A histidine sits among the acidic and hydrophobic side chains of a largely helical surface on the target, an antibiotic biosynthesis monooxygenase. The binder is a nanobody (VHH), whose loops CDR1, CDR2 and CDR3 project from a supporting framework. All structures and binding effects here are computed estimates that await experimental confirmation.

Target sequence: MHAVIVSFTPQQGCADRLEALLLRQASDSLEKERHCQRFDVVRLRNENTFVLYELYRDEDAFRWHLETDHFHAFDQKSAPLVAEKKVLQGDLRQA

Starting nanobody: QVQLQESGGGLVQPGGSLRLSCAASGTTSNTFIHGWYRQAPGKERELVASIRFNGELNYAESVEGRFTISRDNVKNTLYLQMNSLKPEDTAMYYCRDPLFGSWGQGTQVTVSS

Folding the sequences together gives this model.
């Protein structure tokens, strides 16, 4: 399975707004994408950072995710709220 | 990570035109540069125009009819044609890769007499 790990650092004062968008994106992806198998949203303690853990059947399923209406809506609304985003991709070896 | 480089900004009179370009370098195999944003001093960065993978276009109301976003799929380069420029279009313009959340350093557009 294709794993995607994302961190978001919100802009100052934007954490609650960003969280709402992240939770909606997680819900939309799990509901509307046949091959999105996991979409966890973690708000780190004592840090201004969210970490996402996403699982897709394969890399093509992740590419499909990037083409959805709900991803584009999320990206447009969240872009001004994010100071920093980091993305790691890999293969799940042990669940 | 991907690096984005905007170009084509400058000083122009009201009513003038500019064409912005955005090119990506580095690891770009999974990316699609999809949108132009702008930021005026003291304001939040705002979406100006976007193009989806399926070709659907979206424009901010303030620029609709004056700006055109396009993409050269061969060069993987995003363009913004800006016509009938107004002083309120003065801003730093950025392109964005939503996969990596990357921004370039921006290109300044200044519209003044």
């Amino acid at each position: 399975m294709h794993a995607v790990i994302v961190s978001f650092t919100p802009q100052q004062g934007c954490a609650d707004r960003l969280e709402a968008l992240l939770l909606r994106q997680a819900s939309d992806s799990l509901e509307k994408e046949r091959h999105c198998q996991r979409f966890d949203v973690v708000r780190l303690r004592n840090e201004n950072t969210f970490v996402l853990y996403e699982l897709y059947r394969d890399e093509d399923a992740f590419r499909w995710h990037l083409e959805t209406d709900h991803f584009h809506a999320f990206d447009q609304k969240s872009a001004p709220l994010v100071a920093e985003k980091k993305v790691l991709q890999g293969d799940l070896r042990q669940a | 990570q991907v690096q984005l480089q905007e170009s084509g900004g400058g000083l122009v009179q009201p009513g003038g035109s500019l064409r912005l370009s955005c090119a990506a370098s580095g690891t770009t195999s999974n990316t699609f540069i999809h949108g132009w944003y702008r930021q005026a001093p003291g304001k939040e960065r705002e979406l100006v125009a976007s193009i989806r993978f399926n070709g659907e276009l979206n424009y901010a109301e303030s620029v609709e009819g004056r700006f055109t976003i396009s993409r050269d799929n061969v060069k993987n380069t995003l363009y913004l044609q800006m016509n009938s420029l107004k002083p309120e279009d003065t801003a730093m313009y950025y392109c964005r890769d939503p996969l990596f959340g990357s921004w370039g350093q921006g290109t300044q557009v200044t519209v003044s007499s």

Numbering runs sequentially along each chain, without an antibody scheme, which makes the histidine target H72. Every swap is in the nanobody, and each mutant is compared with the reference, the best design so far. The first reference is the starting nanobody, which cannot be placed on the target with confidence.

## Mutant 1: P98S and F100Y

In simulations of the complex, the mutant with P98S and F100Y in CDR3 is predicted to bind more favorably than the reference. A defined interface appears. Binder S98 rests against target F71, hydrogen-bonds to target D75 and makes a backbone hydrogen bond to target K85, while binder Y100 lies against target V87. Serine supplies a hydroxyl and a backbone NH, both absent from proline, which may explain the gain, although the swaps are not tested separately. Both carry forward.

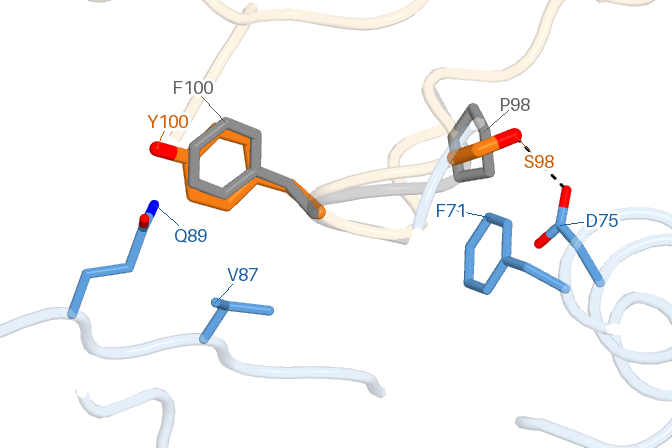
P98S and F100Y near target F71, D75, V87 and Q89, with old side chains gray, new ones orange and target residues blue. In every panel, a dashed line is a polar contact in that particular model; the discussion ignores those that don't recur across predictions.

## Mutant 2: F32L, R52Y, Y100D and G101Q

The complex bearing F32L, R52Y, Y100D and G101Q, spread over all three loops, is predicted to be far looser than the reference. It has no reliable geometry. In the reference, binder R52 forms a salt bridge with target D69, hydrogen-bonds to the backbone of target E67 and joins binder F32 against target H72. Tyrosine cannot keep that bridge, and Y100D brings a charge toward the target's nonpolar V87. Either could contribute, and the reference stays.

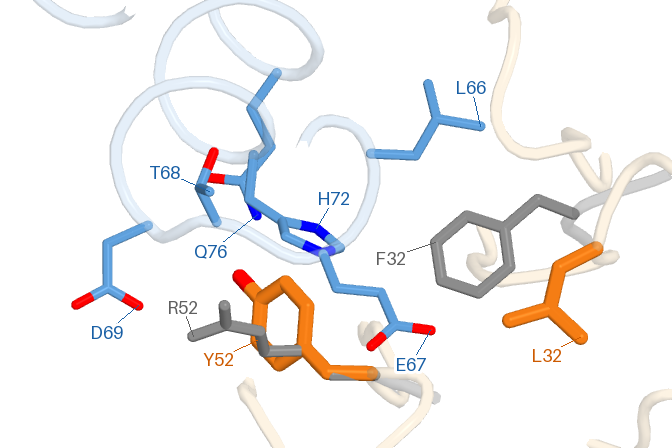
R52Y and F32L laid onto the reference pose, near target L66, E67, D69 and H72.

## Mutant 3: F32L and R52M

With F32L in CDR1 and R52M in CDR2, the nanobody is expected to bind about as strongly as the reference. Binder M52 loses the arginine's contacts and settles on target A73, while binder L32 only grazes target L66. The nanobody shifts, bringing its H34 against target Q76 and its F53 against target H72, which perhaps compensates for the missing salt bridge. Neither swap is kept.

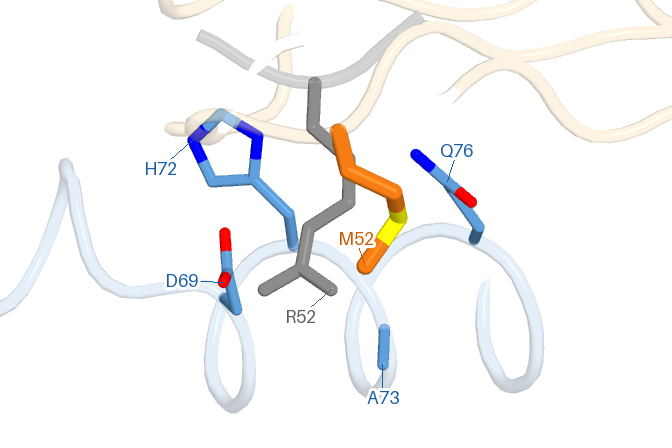
R52M near target D69, H72, A73 and Q76, with the old binder laid onto the new pose.

## Mutant 4: F53G

The CDR2 mutant F53G behaves as an improved binder in the prediction. The phenyl ring lay against target E67, whereas glycine makes a backbone hydrogen bond to it. Binder N54 gains a similar bond to the same glutamate, and binder I33 meets target L66. Removing the ring probably lets the loop approach more closely and offer polar groups to a polar residue. F53G joins the reference.

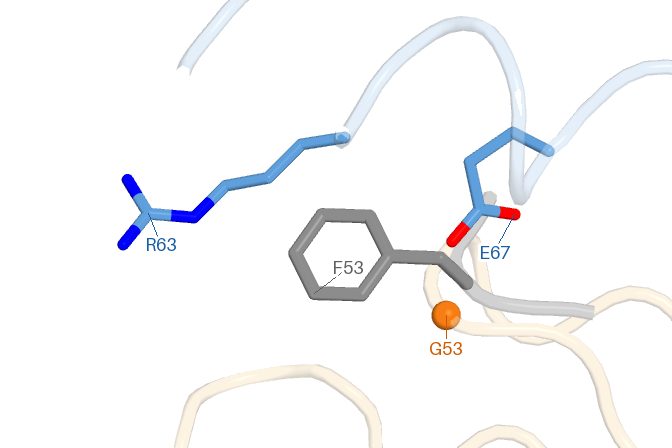
F53G beside target R63 and E67.

## Mutant 5: E56K

The computed effect of E56K, also in CDR2, is better engagement of the target. Binder E56 held a negative charge close to the target's negative D69, and lysine turns that likely repulsion into a salt bridge. Nearby, binder N54 closes against target E67, while binder R52 loses its packing with target D69 but keeps its salt bridge. The swap is retained.

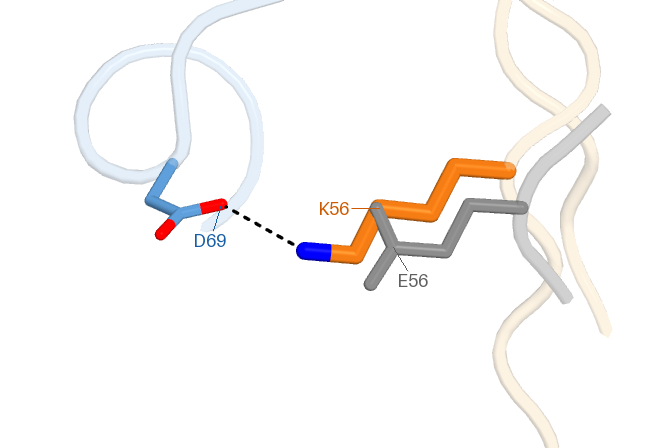
E56K beside target D69.

## Mutant 6: I33L, N54P, S98R and L99F

Together, I33L, N54P, S98R and L99F are predicted to weaken binding greatly. No dependable complex emerges, so only the old contacts offer clues. In CDR2, proline lacks the donors with which binder N54 can hydrogen-bond to target E67. In CDR3, larger side chains may crowd the places where binder S98 meets target F71 and binder L99 meets target F62 and L66. All are discarded.

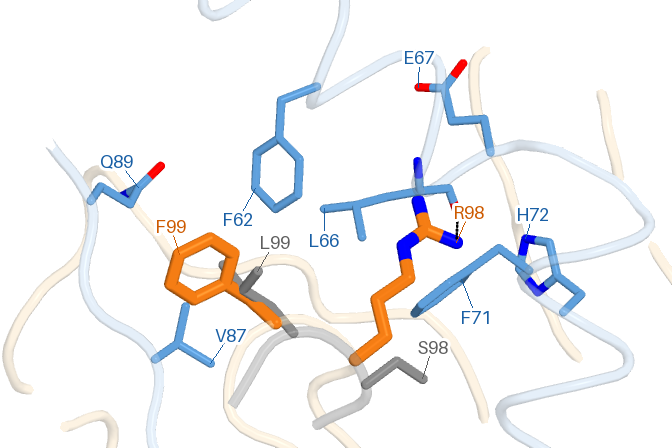
S98R and L99F near target F62, L66, F71, H72 and V87.

## Mutant 7: I33G and N58D

In simulations, the mutant with I33G in CDR1 and N58D in CDR2 is predicted to bind about as favorably as the reference. Binder N58 only brushed target Q76, but aspartate hydrogen-bonds to target H72 and Q76. Meanwhile, binder F32 takes over from I33 at target L66, and binder G53 loses its backbone bond to target E67. Gains and losses appear to cancel, and the reference is unchanged.

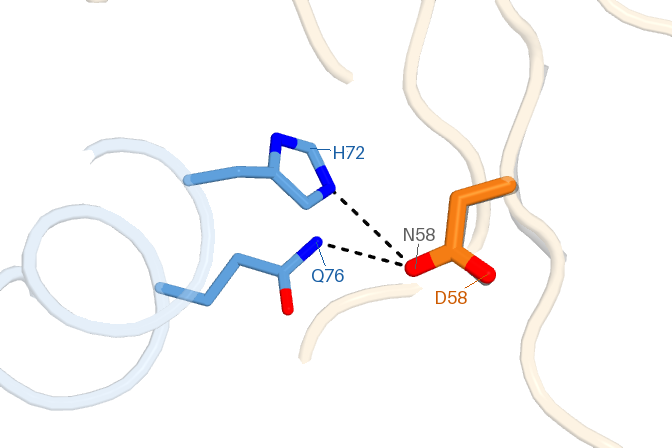
N58D beside target H72 and Q76.

## Mutant 8: R52Q and Y100E

The modelled complex bearing R52Q and Y100E is much looser than the reference. Binder Q52 still touches target H72, but offers target D69 only a hydrogen bond in place of a salt bridge. Backbone hydrogen bonding between CDR2 and target E67 also disappears. In CDR3, glutamate scarcely reaches target V87, a hydrophobic surface presumably better suited to a ring. The penalty cannot be assigned to either swap, and both are dropped.

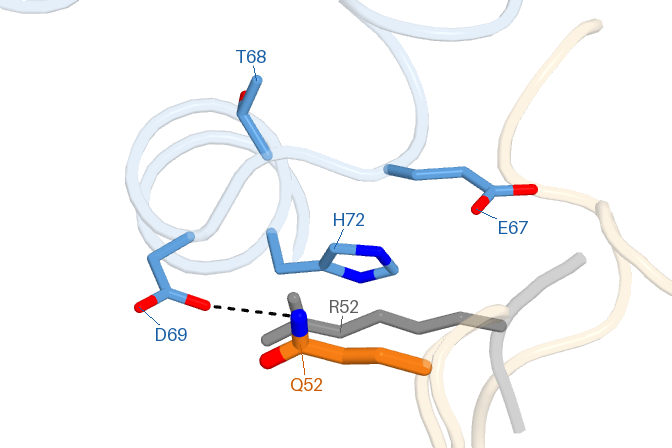
R52Q near target E67, T68, D69 and H72.

## Mutant 9: S98G

With S98G in CDR3, the nanobody is expected to bind less strongly. Serine lay against target F71 and hydrogen-bonded to target D75 and K85, whereas glycine makes only faint contact with them. Even the backbone bond goes, which suggests that the small side chain helps hold the loop in position. The reference keeps serine.

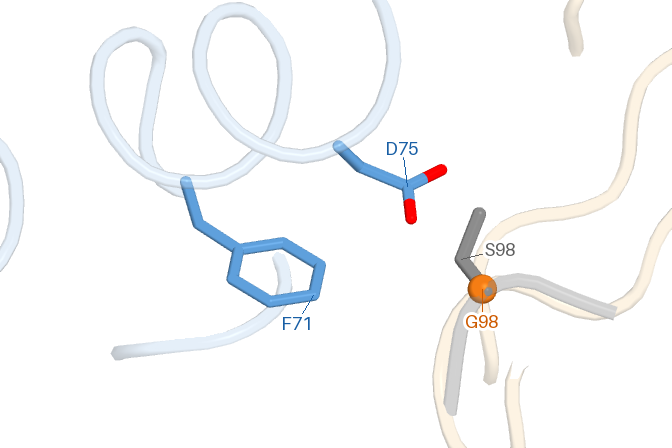
S98G beside target F71 and D75.

## Mutant 10: G101Y

The CDR3 mutant G101Y behaves as a severely compromised binder in the prediction. Glycine merely skimmed target K85, while tyrosine presses against target F8, V82 and K85 and hydrogen-bonds to target D75 and S78. These added contacts do not explain the result. The loop may need glycine's flexibility or small size, and the swap is rejected.

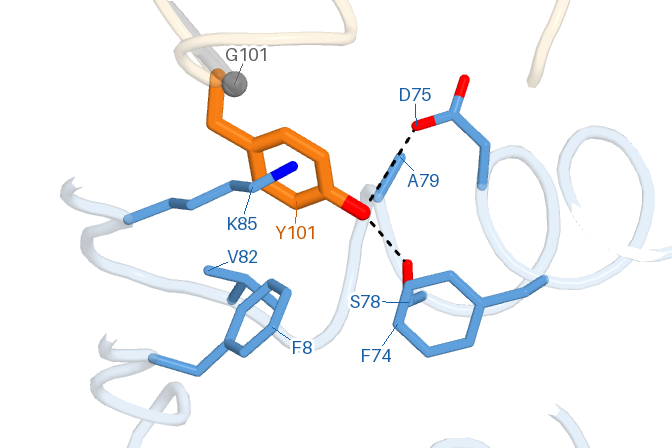
G101Y among target F8, D75, S78, V82 and K85.

## Mutant 11: I33V

Computed target engagement with I33V in CDR1 is comparable to that of the reference. The shorter side chain contacts target H72 instead of L66, and binder F32 covers the vacated leucine. The neighboring hydrophobic residues seem able to share this job. Isoleucine stays in the reference.

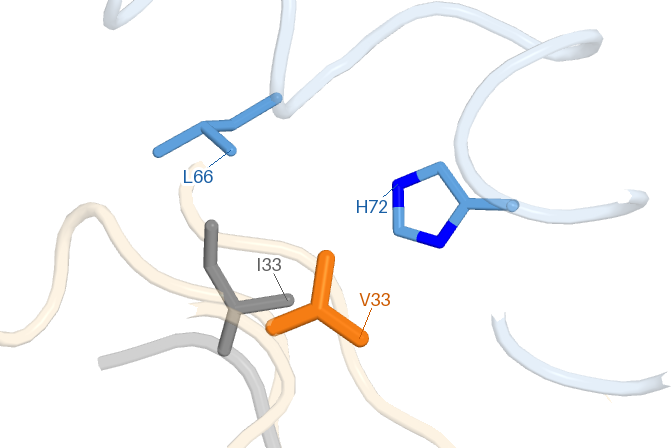
I33V near target L66 and H72.

## Mutant 12: Y100F

Y100F in CDR3 is predicted to leave binding essentially unchanged. Either ring lies against target V87, so the tyrosine hydroxyl appears dispensable. Because this swap undoes half of mutant 1, it points to P98S as the likelier source of that gain, though CDR2 has changed in between. The reference retains tyrosine.

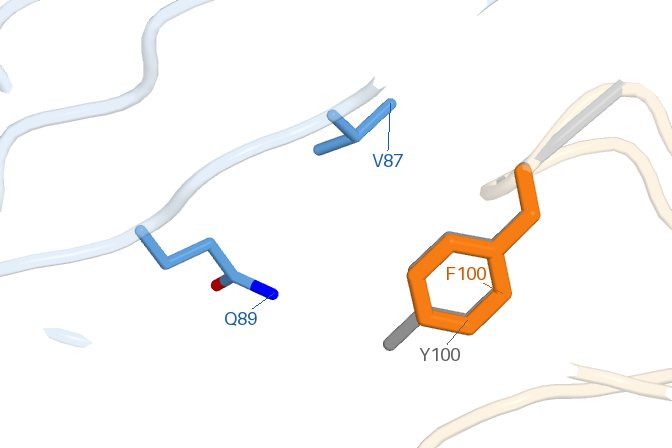
Y100F beside target V87 and Q89.

## Mutant 13: S98Y and L99V

In simulations, the CDR3 mutant with S98Y and L99V is predicted to bind less favorably than the reference. Binder Y98 spreads over target F71, H72 and D75 and keeps its backbone bond to target K85, but loses the hydrogen bond to the aspartate. Binder V99 gives up leucine's close fit with target F62 and L66 and its backbone bond to target K85. Valine may be too short, although either swap could be responsible. Neither is kept.

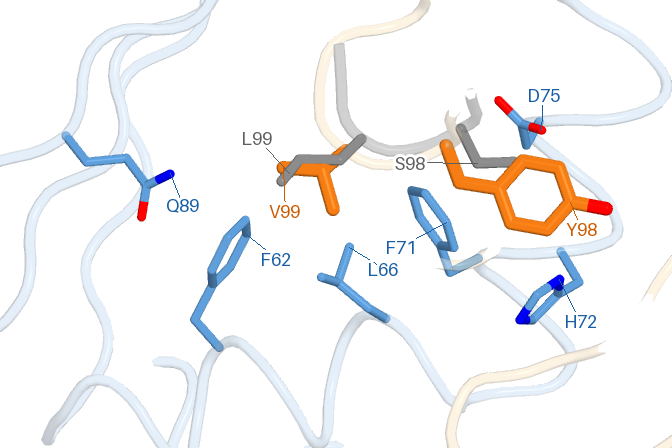
S98Y and L99V near target F62, L66, F71, H72 and D75.

## Mutant 14: G53W, N58L, R96D and G101S

The complex bearing G53W and N58L in CDR2, with R96D and G101S in CDR3, is predicted to be far looser. Its arrangement is uncertain. In the reference, binder R96 forms a salt bridge with target D75 and touches target A79, so aspartate would probably face a like charge. Tryptophan also restores bulk where removing a ring helped. No swap is isolated here, and none carries forward.

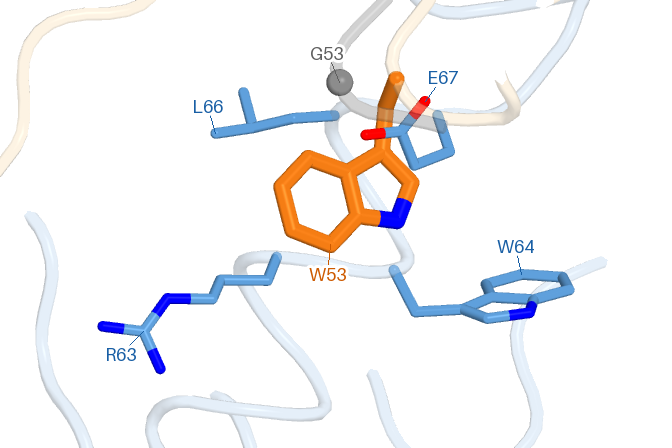
G53W laid onto the reference pose, near target R63, W64, L66 and E67.

## Mutant 15: S29I and N54T

With S29I in CDR1 and N54T in CDR2, the nanobody is expected to bind more strongly. Binder position 29 has no lasting target contact before or after, and threonine preserves asparagine's interactions with target E67. Binder N58 gains contact with target H72, but binder I33 and L99 ease away from target L66, and binder S98 from target F71. The contacts offer no clear explanation for the gain. Both swaps enter the reference.

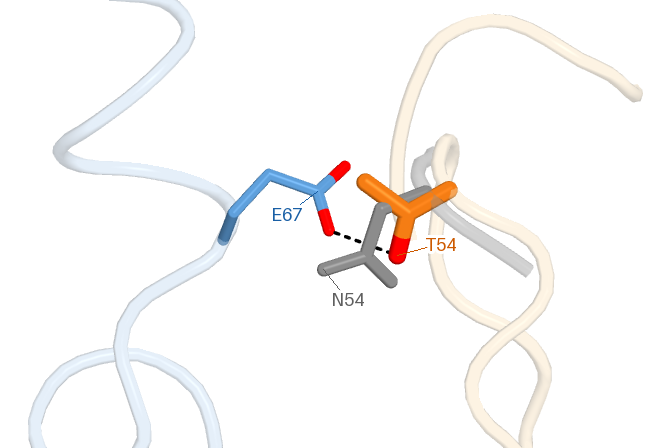
N54T beside target E67.

## Mutant 16: I33L, R52F, Y100F and G101R

The mutant with I33L, R52F, Y100F and G101R behaves as a much poorer binder in the prediction. It cannot be placed reliably. In CDR2, phenylalanine cannot reproduce arginine's polar bonds to target E67 and D69. In CDR3, G101R would put a long, positive side chain near the target's positive K85. These seem likelier causes than the conservative I33L or the previously neutral Y100F. The reference stands.

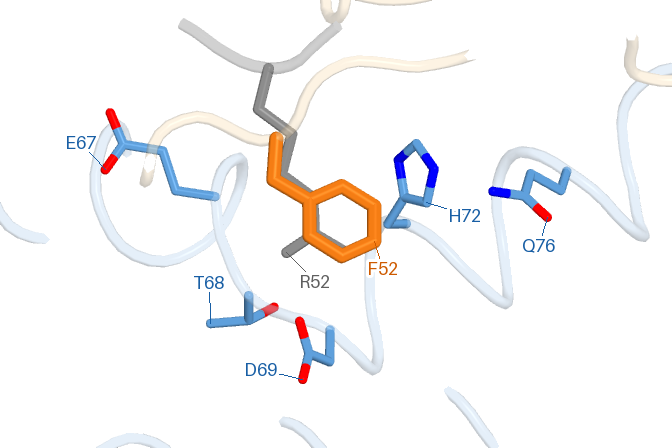
R52F near target E67, D69, H72 and Q76.

## Mutant 17: T28A, I33G, T54S and N58D

T28A and I33G in CDR1, with T54S and N58D in CDR2, are predicted to strengthen binding. Binder position 28 still has no steady contact, and I33G removes contact with target F71 and H72. Binder S54 keeps the hydrogen bonds to target E67, binder D58 stays against target H72, and binder L99 regains target L66. That recovered packing may help, but no single swap earns the credit, and I33G with N58D was neutral earlier. All four are kept.

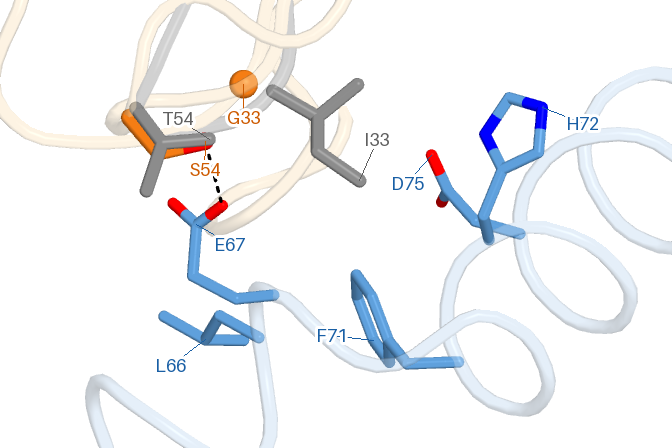
T54S and I33G near target L66, E67, F71, H72 and D75.

## What this target wants

Mutant 17 is the best design overall, with a confidently modelled interface and far better predicted binding than the start. Its net swaps are T28A, S29I, I33G, F53G, N54S, E56K, N58D, P98S and F100Y.

Final nanobody: QVQLQESGGGLVQPGGSLRLSCAASGTAINTFGHGWYRQAPGKERELVASIRGSGKLDYAESVEGRFTISRDNVKNTLYLQMNSLKPEDTAMYYCRDSLYGSWGQGTQVTVSS

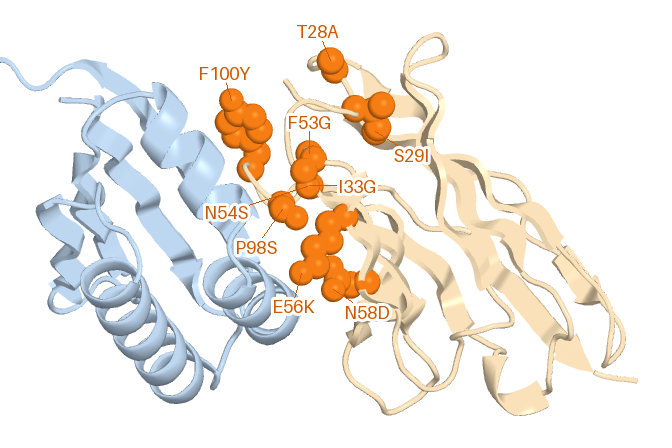
The whole final complex, with the target pale blue, the binder pale orange and side chains that differ from the start as orange spheres.

The predictions favor positive charges facing the target's aspartates: binder R52 and K56 at target D69, and binder R96 at target D75. Of these, only the lysine is tested alone. Beside target E67, they favor glycine at binder position 53 and a small hydrogen-bonding residue at 54. Target H72 is contacted by binder R52 and D58.

In CDR3, they favor serine at 98 for target D75, leucine at 99 for target F62 and L66, and backbone bonds from both to target K85. Position 100 accepts tyrosine or phenylalanine against target V87, while 101 fares best as glycine. The framework completes the interface, with binder Y37, L47 and W103 covering the patch of target Q76 and A79, and binder E44 pairing with target R17.

The predictions argue against acidic residues facing the target's aspartates, bulk at binder positions 53 and 101, and removing the side chain at 98. On this surface they favor matched charges and a close backbone approach over simply adding contacts.